Q: How does a binder grip a helical surface where acidic and basic side chains sit among greasy ones?

A: It has to cover nonpolar patches without stranding charges away from water or a partner. Here the target is an HPt domain-containing protein from Paracoccaceae, and the binder is a nanobody. All structures and outcomes are computational predictions, not experimental measurements.

Q: The target sequence is: MAAITRLEPSESIAVDCSAVATLFRTHGSLLAEDVLMGHVEQITDRIAALDAAIGTPGCAPIAETARMLSGLATEIGLTSLAHTLTAVAQAETAGNHAAVPALWNRVKRIGDLSLVRLWDMPQLRM
The starting nanobody is: QVQLQESGGGLVQPGGSLRLSCAASGSVSRFNIMGWYRQTPGNQRELVATIRTLGYKEYADSLKGRFTISRENAENTVYLQMNSLKPEDTAIYYCKYTQLPPRSGESEYWGQGTQVTVSS

Predicted structure:
């Protein structure tokens, strides 16, 4: 119980470097950056919109939105973010509303930290 | 480019509180880091706190528990709540804005600074 709880929320931020490399190899630098930034913008906009709904219970389709965002995160290699968003969707679907606020705080932290890992990737640095 | 407007500084007695604000305007990027640094005469600017677009926060270790950073993304504004102020907190407080990704052109911007003075 105790050790498992601490390890999951903040242990590591995984980015699938293969997914990012494939995107750049397939599209070239300019187009790949546009696609990646478009996904990041959509993810961050929707997280911000859902954040308001988390604070106002019963207002939004939290599970469906979290699943959609998990898919977008997966497409650009943000693996830890995708897994955490899936956990939000699963908790909401299961009616485990007590777990959702803590999972949501993890989404926000992992999202911001995932961007740090993404910006450090060689394809984005030149 | 990006302009930063700080406010909220001033004179306060030890143990008091102040709330600083910094509003970003101009070509503000969707992804950014905003934060506060402070400087005393003869010293380099030192980190106080940063906050990222989704709300991830970092603080200088010595200031944890006394200072709280927050942001209002709709207005591109960051706040620093400073509690239990001490004379050693006296400094010019600067807002900093960092555009993400920091790949081309000018990506870091500084405010003009706001004076905080903690004195009996």
């Amino acid at each position: 119980m105790a050790a498992i709880t601490r390890l999951e929320p903040s242990e590591s931020i995984a980015v699938d470097c293969s997914a990012v490399a494939t995107l750049f190899r397939t599209h070239g630098s300019l187009l790949a950056e546009d696609v990646l930034m478009g996904h990041v913008e959509q993810i961050t906009d929707r997280i911000a919109a859902l954040d308001a709904a988390i604070g106002t219970p019963g207002c939004a389709p939290i599970a469906e939105t979290a699943r959609m965002l998990s898919g977008l995160a997966t497409e650009i290699g943000l693996t830890s973010l995708a897994h955490t968003l899936t956990a939000v969707a699963q908790a909401e679907t299961a009616g485990n509303h007590a777990a959702v606020p803590a999972l949501w705080n993890r989404v926000k932290r992992i999202g911001d930290l995932s961007l740090v890992r993404l910006w450090d990737m060689p394809q984005l640095r030149m | 480019q990006v302009q930063l407007q700080e406010s909220g500084g001033g004179l306060v007695q030890p143990g008091g509180s102040l709330r600083l604000s910094c509003a970003a305007s101009g070509s503000v990027s969707r992804f950014n880091i905003m934060g506060w640094y402070r400087q005393t005469p003869g010293n380099q600017r030192e980190l106080v706190a940063t906050i990222r677009t989704l709300g991830y926060k970092e603080y200088a270790d010595s200031l944890k528990g006394r200072f709280t950073i927050s942001r209002e993304n709709a207005e591109n504004t960051v706040y620093l709540q400073m509690n239990s102020l001490k004379p050693e907190d006296t400094a010019i407080y600067y807002c900093k804005y960092t555009q993400l990704p920091p790949r081309s052109g000018e990506s870091e911007y500084w405010g003009q600074g706001t004076q905080v003075t903690v004195s009996s």
Where do they meet?

A: Numbering runs sequentially along each chain, with no antibody scheme. The binder's CDR1 loop lies near target Thr44, CDR2 near target Asp112, and CDR3 near target Trp119. Each candidate carries one binder mutation and is compared with the baseline, the best design so far.

Q: What happens with threonine in place of Arg52, in CDR2?

A: It ranks worse. Arginine packs against target Asp112, whereas the threonine candidate cannot be placed with confidence. The shorter side chain may lack the reach.

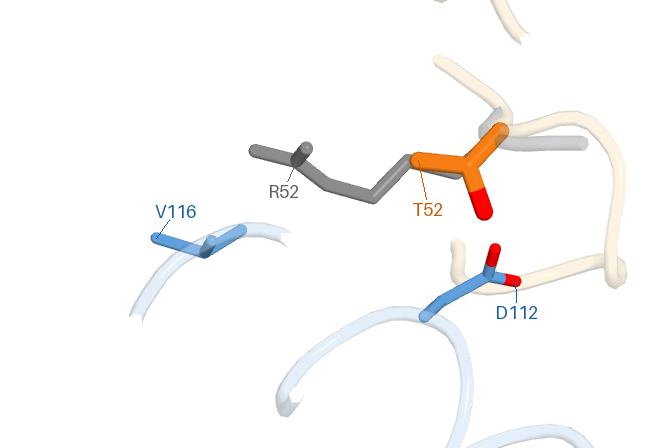
Threonine in place of Arg52, overlaid on the earlier pose near target Asp112 and Val116, with the old side chain gray, the new one orange and the target blue. Only one of the repeated predictions is pictured each time, with dashes for its possible hydrogen bonds; the discussion ignores those that don't recur across predictions.

Q: And lysine in place of Arg103, in CDR3?

A: The ranking is essentially unchanged, and arginine stays. Neither side chain holds a steady contact with the target in this pose, and both are positively charged.

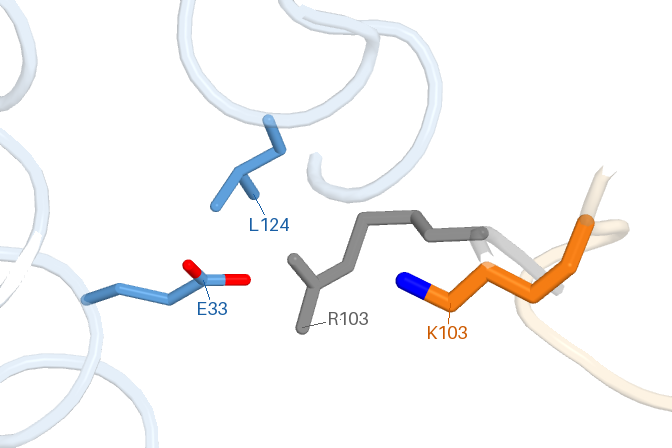
Lysine in place of Arg103, with target Glu33 and Leu124.

Q: Tyrosine in place of Arg30, in CDR1?

A: Predicted binding is weaker. Arginine lies against target Glu41 and forms a salt bridge with Asp45. Neutral tyrosine cannot supply that charge pairing, and its pose is uncertain.

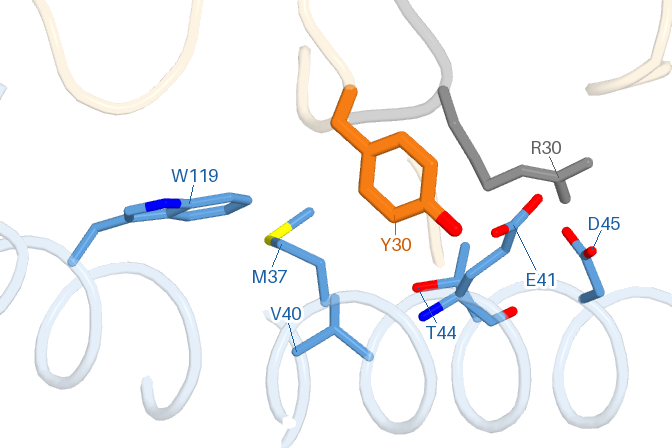
Tyrosine in place of Arg30, with target residues including Glu41, Thr44 and Asp45.

Q: What about asparagine in place of Leu54, in CDR2?

A: This ranks far worse. Leucine nestles among target Thr44, Ile47, Gly111 and Asp112, and its backbone hydrogen-bonds to Asp112. No reliable pose emerges with asparagine, whose polar amide probably suits that niche poorly.

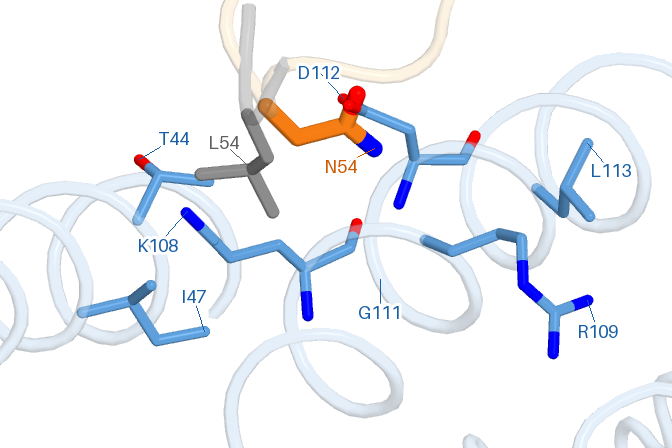
Asparagine in place of Leu54, overlaid on the earlier pose near target Thr44, Ile47, Gly111 and Asp112.

Q: Valine in place of Leu100, in CDR3?

A: The candidate is predicted to bind worse. Leucine only grazes target Trp119, and the valine version has no dependable pose. So light a contact does little to explain the loss.

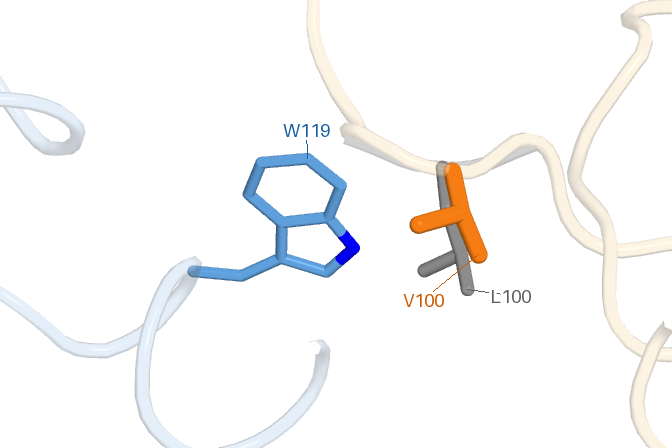
Valine in place of Leu100, overlaid on the earlier pose near target Trp119.

Q: Tyrosine in place of Gly55, in CDR2?

A: It ranks worse. Glycine's backbone hydrogen-bonds to target Asp112, while tyrosine leaves the placement in doubt. The loop may need glycine's small size or its backbone freedom.

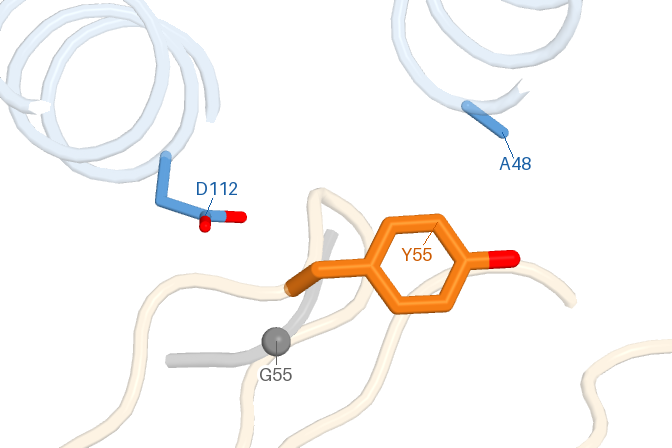
Tyrosine in place of Gly55, with target Ala48 and Asp112.

Q: Serine in place of Pro101, in CDR3?

A: Predicted binding is stronger, and this becomes the baseline. Proline rests on target Trp119, whereas serine makes no lasting contact. The pose shifts, however, and the binder's Pro102 now lies against Trp119. Removing a rigid ring may let the loop settle more favorably.

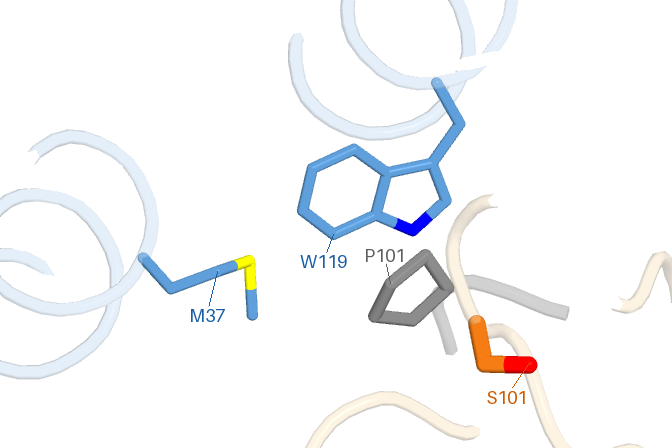
Serine in place of Pro101, with target Met37 and Trp119.

Q: Serine in place of Arg103?

A: That ranks far worse. In the shifted baseline, arginine forms a salt bridge with target Glu33, touches Met126, and shares a backbone-to-backbone hydrogen bond with Leu124. Serine yields no trustworthy pose and lacks both the length and the charge for that bridge. The earlier neutral result with lysine comes from a pose where this position has no steady partner.

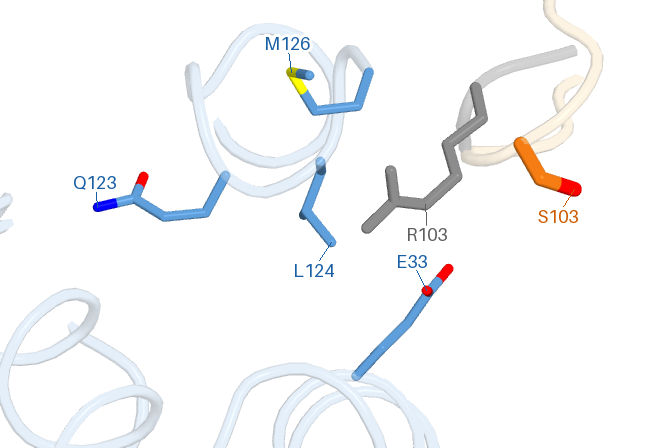
Serine in place of Arg103, overlaid on the earlier pose near target Glu33, Gln123, Leu124 and Met126.

Q: Tyrosine in place of Arg52?

A: It is predicted to bind far better and is carried forward alongside Ser101. Arginine touches only target Asp112, while tyrosine also covers Val116, although the binder's Arg30 loses contact with target Glu41. A broad ring probably covers valine's nonpolar surface better than either a charged arginine or a short threonine.

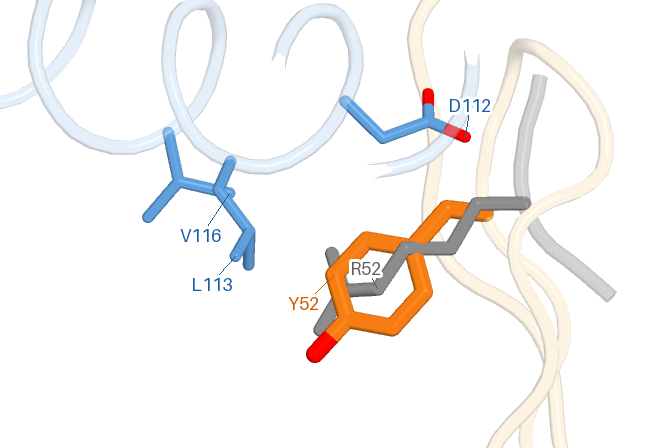
Tyrosine in place of Arg52, with target Asp112, Leu113 and Val116.

Q: On this baseline, what does tyrosine in place of Arg30 do?

A: The candidate ranks worse. Arginine has a hydrogen bond to target Thr44 and a salt bridge with Asp45. Tyrosine lies against Glu41, Thr44 and Asp45, with a hydrogen bond to Asp45. The pose also shifts, moving the binder's Phe31 off target Met37, Val40 and Glu41 and onto Leu115 and Val116. The new contacts apparently fail to make up for the lost charge pair.

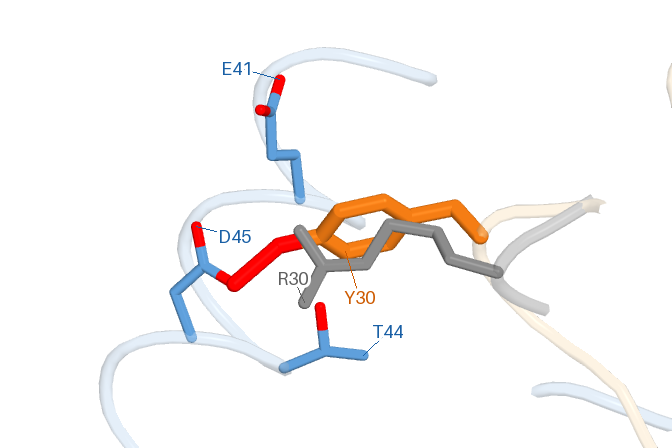
Tyrosine in place of Arg30, with target Glu41, Thr44 and Asp45.

Q: And asparagine in place of Arg30?

A: Predicted binding weakens. Asparagine keeps neither of arginine's bonds to target Thr44 and Asp45, and finds no stable substitute. Together with the tyrosine results, this suggests that a long, positive side chain suits the position.

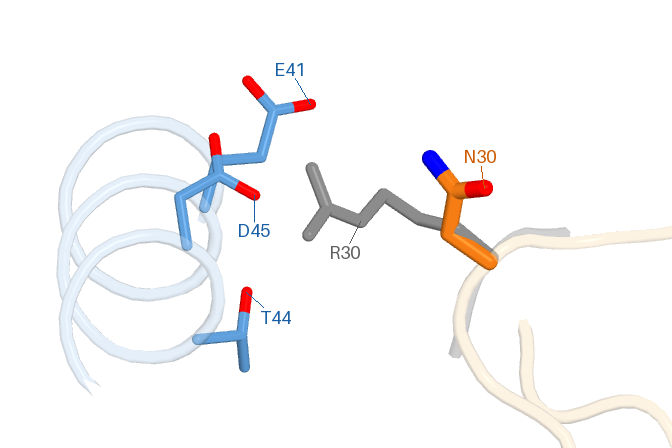
Asparagine in place of Arg30, with target Glu41, Thr44 and Asp45.

Q: Glycine in place of Phe31, in CDR1?

A: It ranks far worse. The ring spans target Met37, Val40, Glu41, Thr44 and Trp119, and glycine holds none of them. The binder's Leu54 picks up target Leu115, but that seems small compensation for uncovering so much surface.

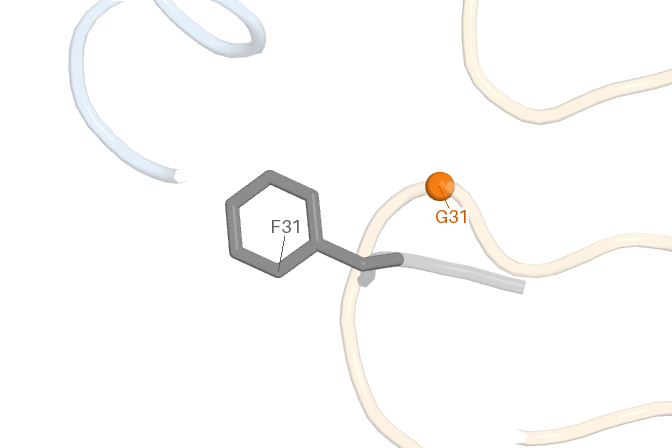
Glycine in place of Phe31, with the old binder overlaid on the new pose and no target residue near enough to draw.

Q: Lysine in place of Pro102, in CDR3?

A: This ranks better and joins Tyr52 and Ser101 in the baseline. Proline's contacts with target Glu33, Met37 and Trp119 give way to a salt bridge with Asp120. The binder's Leu100 also reaches target Leu115, and its Arg103 gains hydrogen bonds to the backbone of target Gln123 and Leu124. Both the charge pair and a more adaptable loop may contribute.

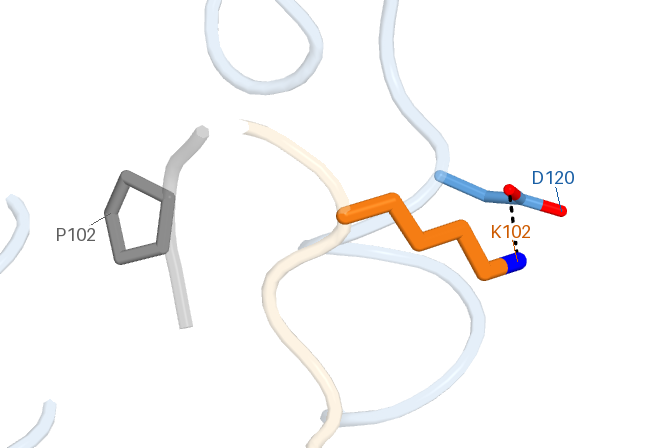
Lysine in place of Pro102, with the old binder overlaid on the new pose near target Asp120.

Q: What about proline in place of Ser101, restoring the original residue?

A: The result is weaker predicted binding. Proline packs on target Trp119, which serine only brushes, and the binder's Leu54 gains target Lys108. But Leu100 loses target Leu115, Lys102 loses its bridge to target Asp120, and Arg103 loses its bond to target Gln123. Serine's value seems to lie in what it allows its neighbors to do.

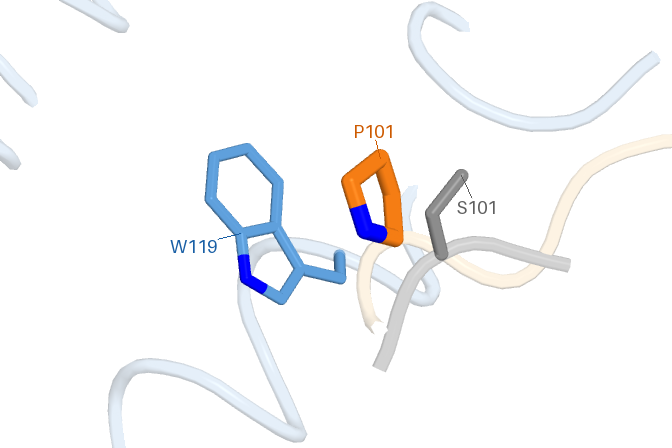
Proline in place of Ser101, with target Trp119.

Q: How does asparagine in place of Leu54 fare on this baseline?

A: It is predicted to bind far worse. Leucine's niche now includes target Leu115 as well as Thr44, Ile47, Gly111 and Asp112, and asparagine again gives no credible pose. The gains elsewhere do not appear to offset a polar group here.

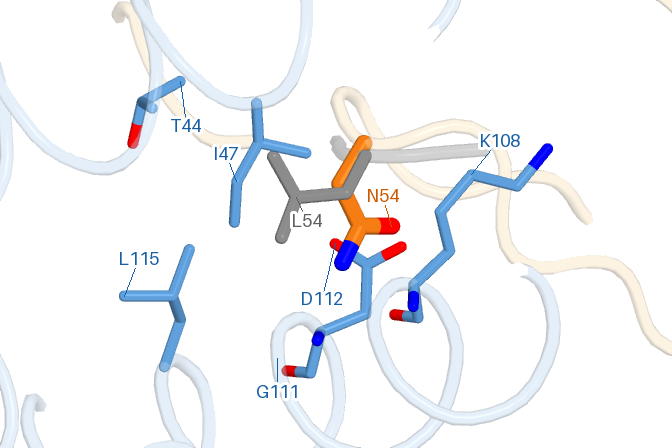
Asparagine in place of Leu54, overlaid on the earlier pose near target Thr44, Ile47, Asp112 and Leu115.

Q: Glutamine in place of Leu54?

A: It too ranks far worse. Glutamine keeps the backbone bond to target Asp112, touches Ile47, Lys108 and Asp112, and hydrogen-bonds to the backbone of Thr44. Yet leucine's contacts with Gly111 and Leu115 disappear, the pose shifts, and the binder's Arg103 lets go of target Gln123 and Leu124. Both amides point to a preference for nonpolar packing.

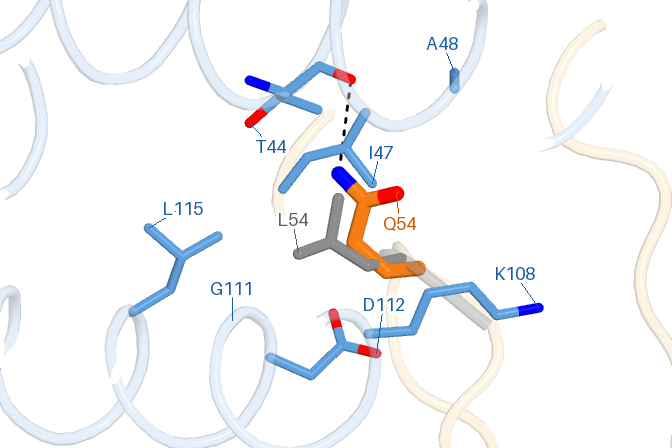
Glutamine in place of Leu54, with target residues including Thr44, Ile47, Lys108, Asp112 and Leu115.

Q: Which design is best overall?

A: The one with tyrosine in place of Arg52, serine in place of Pro101 and lysine in place of Pro102. It ranks far better than the start, and its interface is predicted with confidence.

Its sequence is: QVQLQESGGGLVQPGGSLRLSCAASGSVSRFNIMGWYRQTPGNQRELVATIYTLGYKEYADSLKGRFTISRENAENTVYLQMNSLKPEDTAIYYCKYTQLSKRSGESEYWGQGTQVTVSS

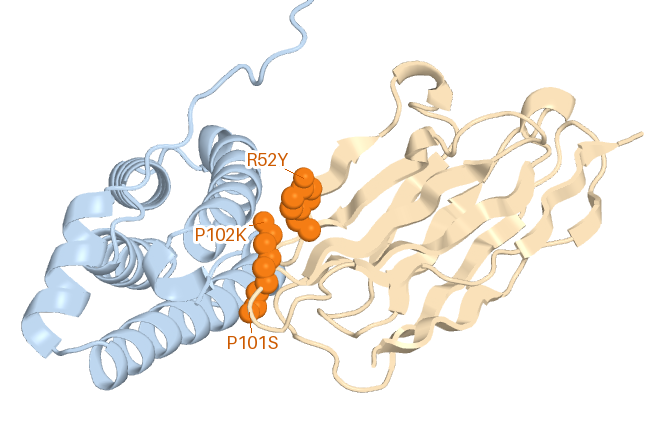
The final complex, with the target pale blue, the binder pale orange and the changed side chains as orange spheres.

Q: What does this target want from a binder?

A: The predictions favor nonpolar cover with well-placed positive charges around it. The binder's Phe31 lays a ring across target Val40, Thr44 and Trp119, Leu54 fills the niche by target Ile47 and Leu115, and Tyr52 covers target Leu113 and Val116. Leu100 lies against target Leu115, Val116 and Trp119. The backbone of binder residues 53 to 56 hydrogen-bonds to target Asp112, with glycine preferred to tyrosine at 55. Arg30, Lys102 and Arg103 pair with target Asp45, Asp120 and Glu33, respectively.

The predictions disfavor amides at binder position 54, shrinking the side chains at 31, 52 or 100, and giving up the charge at 30 or 103. They also favor serine over proline at 101 and lysine over proline at 102, even though each proline touches target Trp119.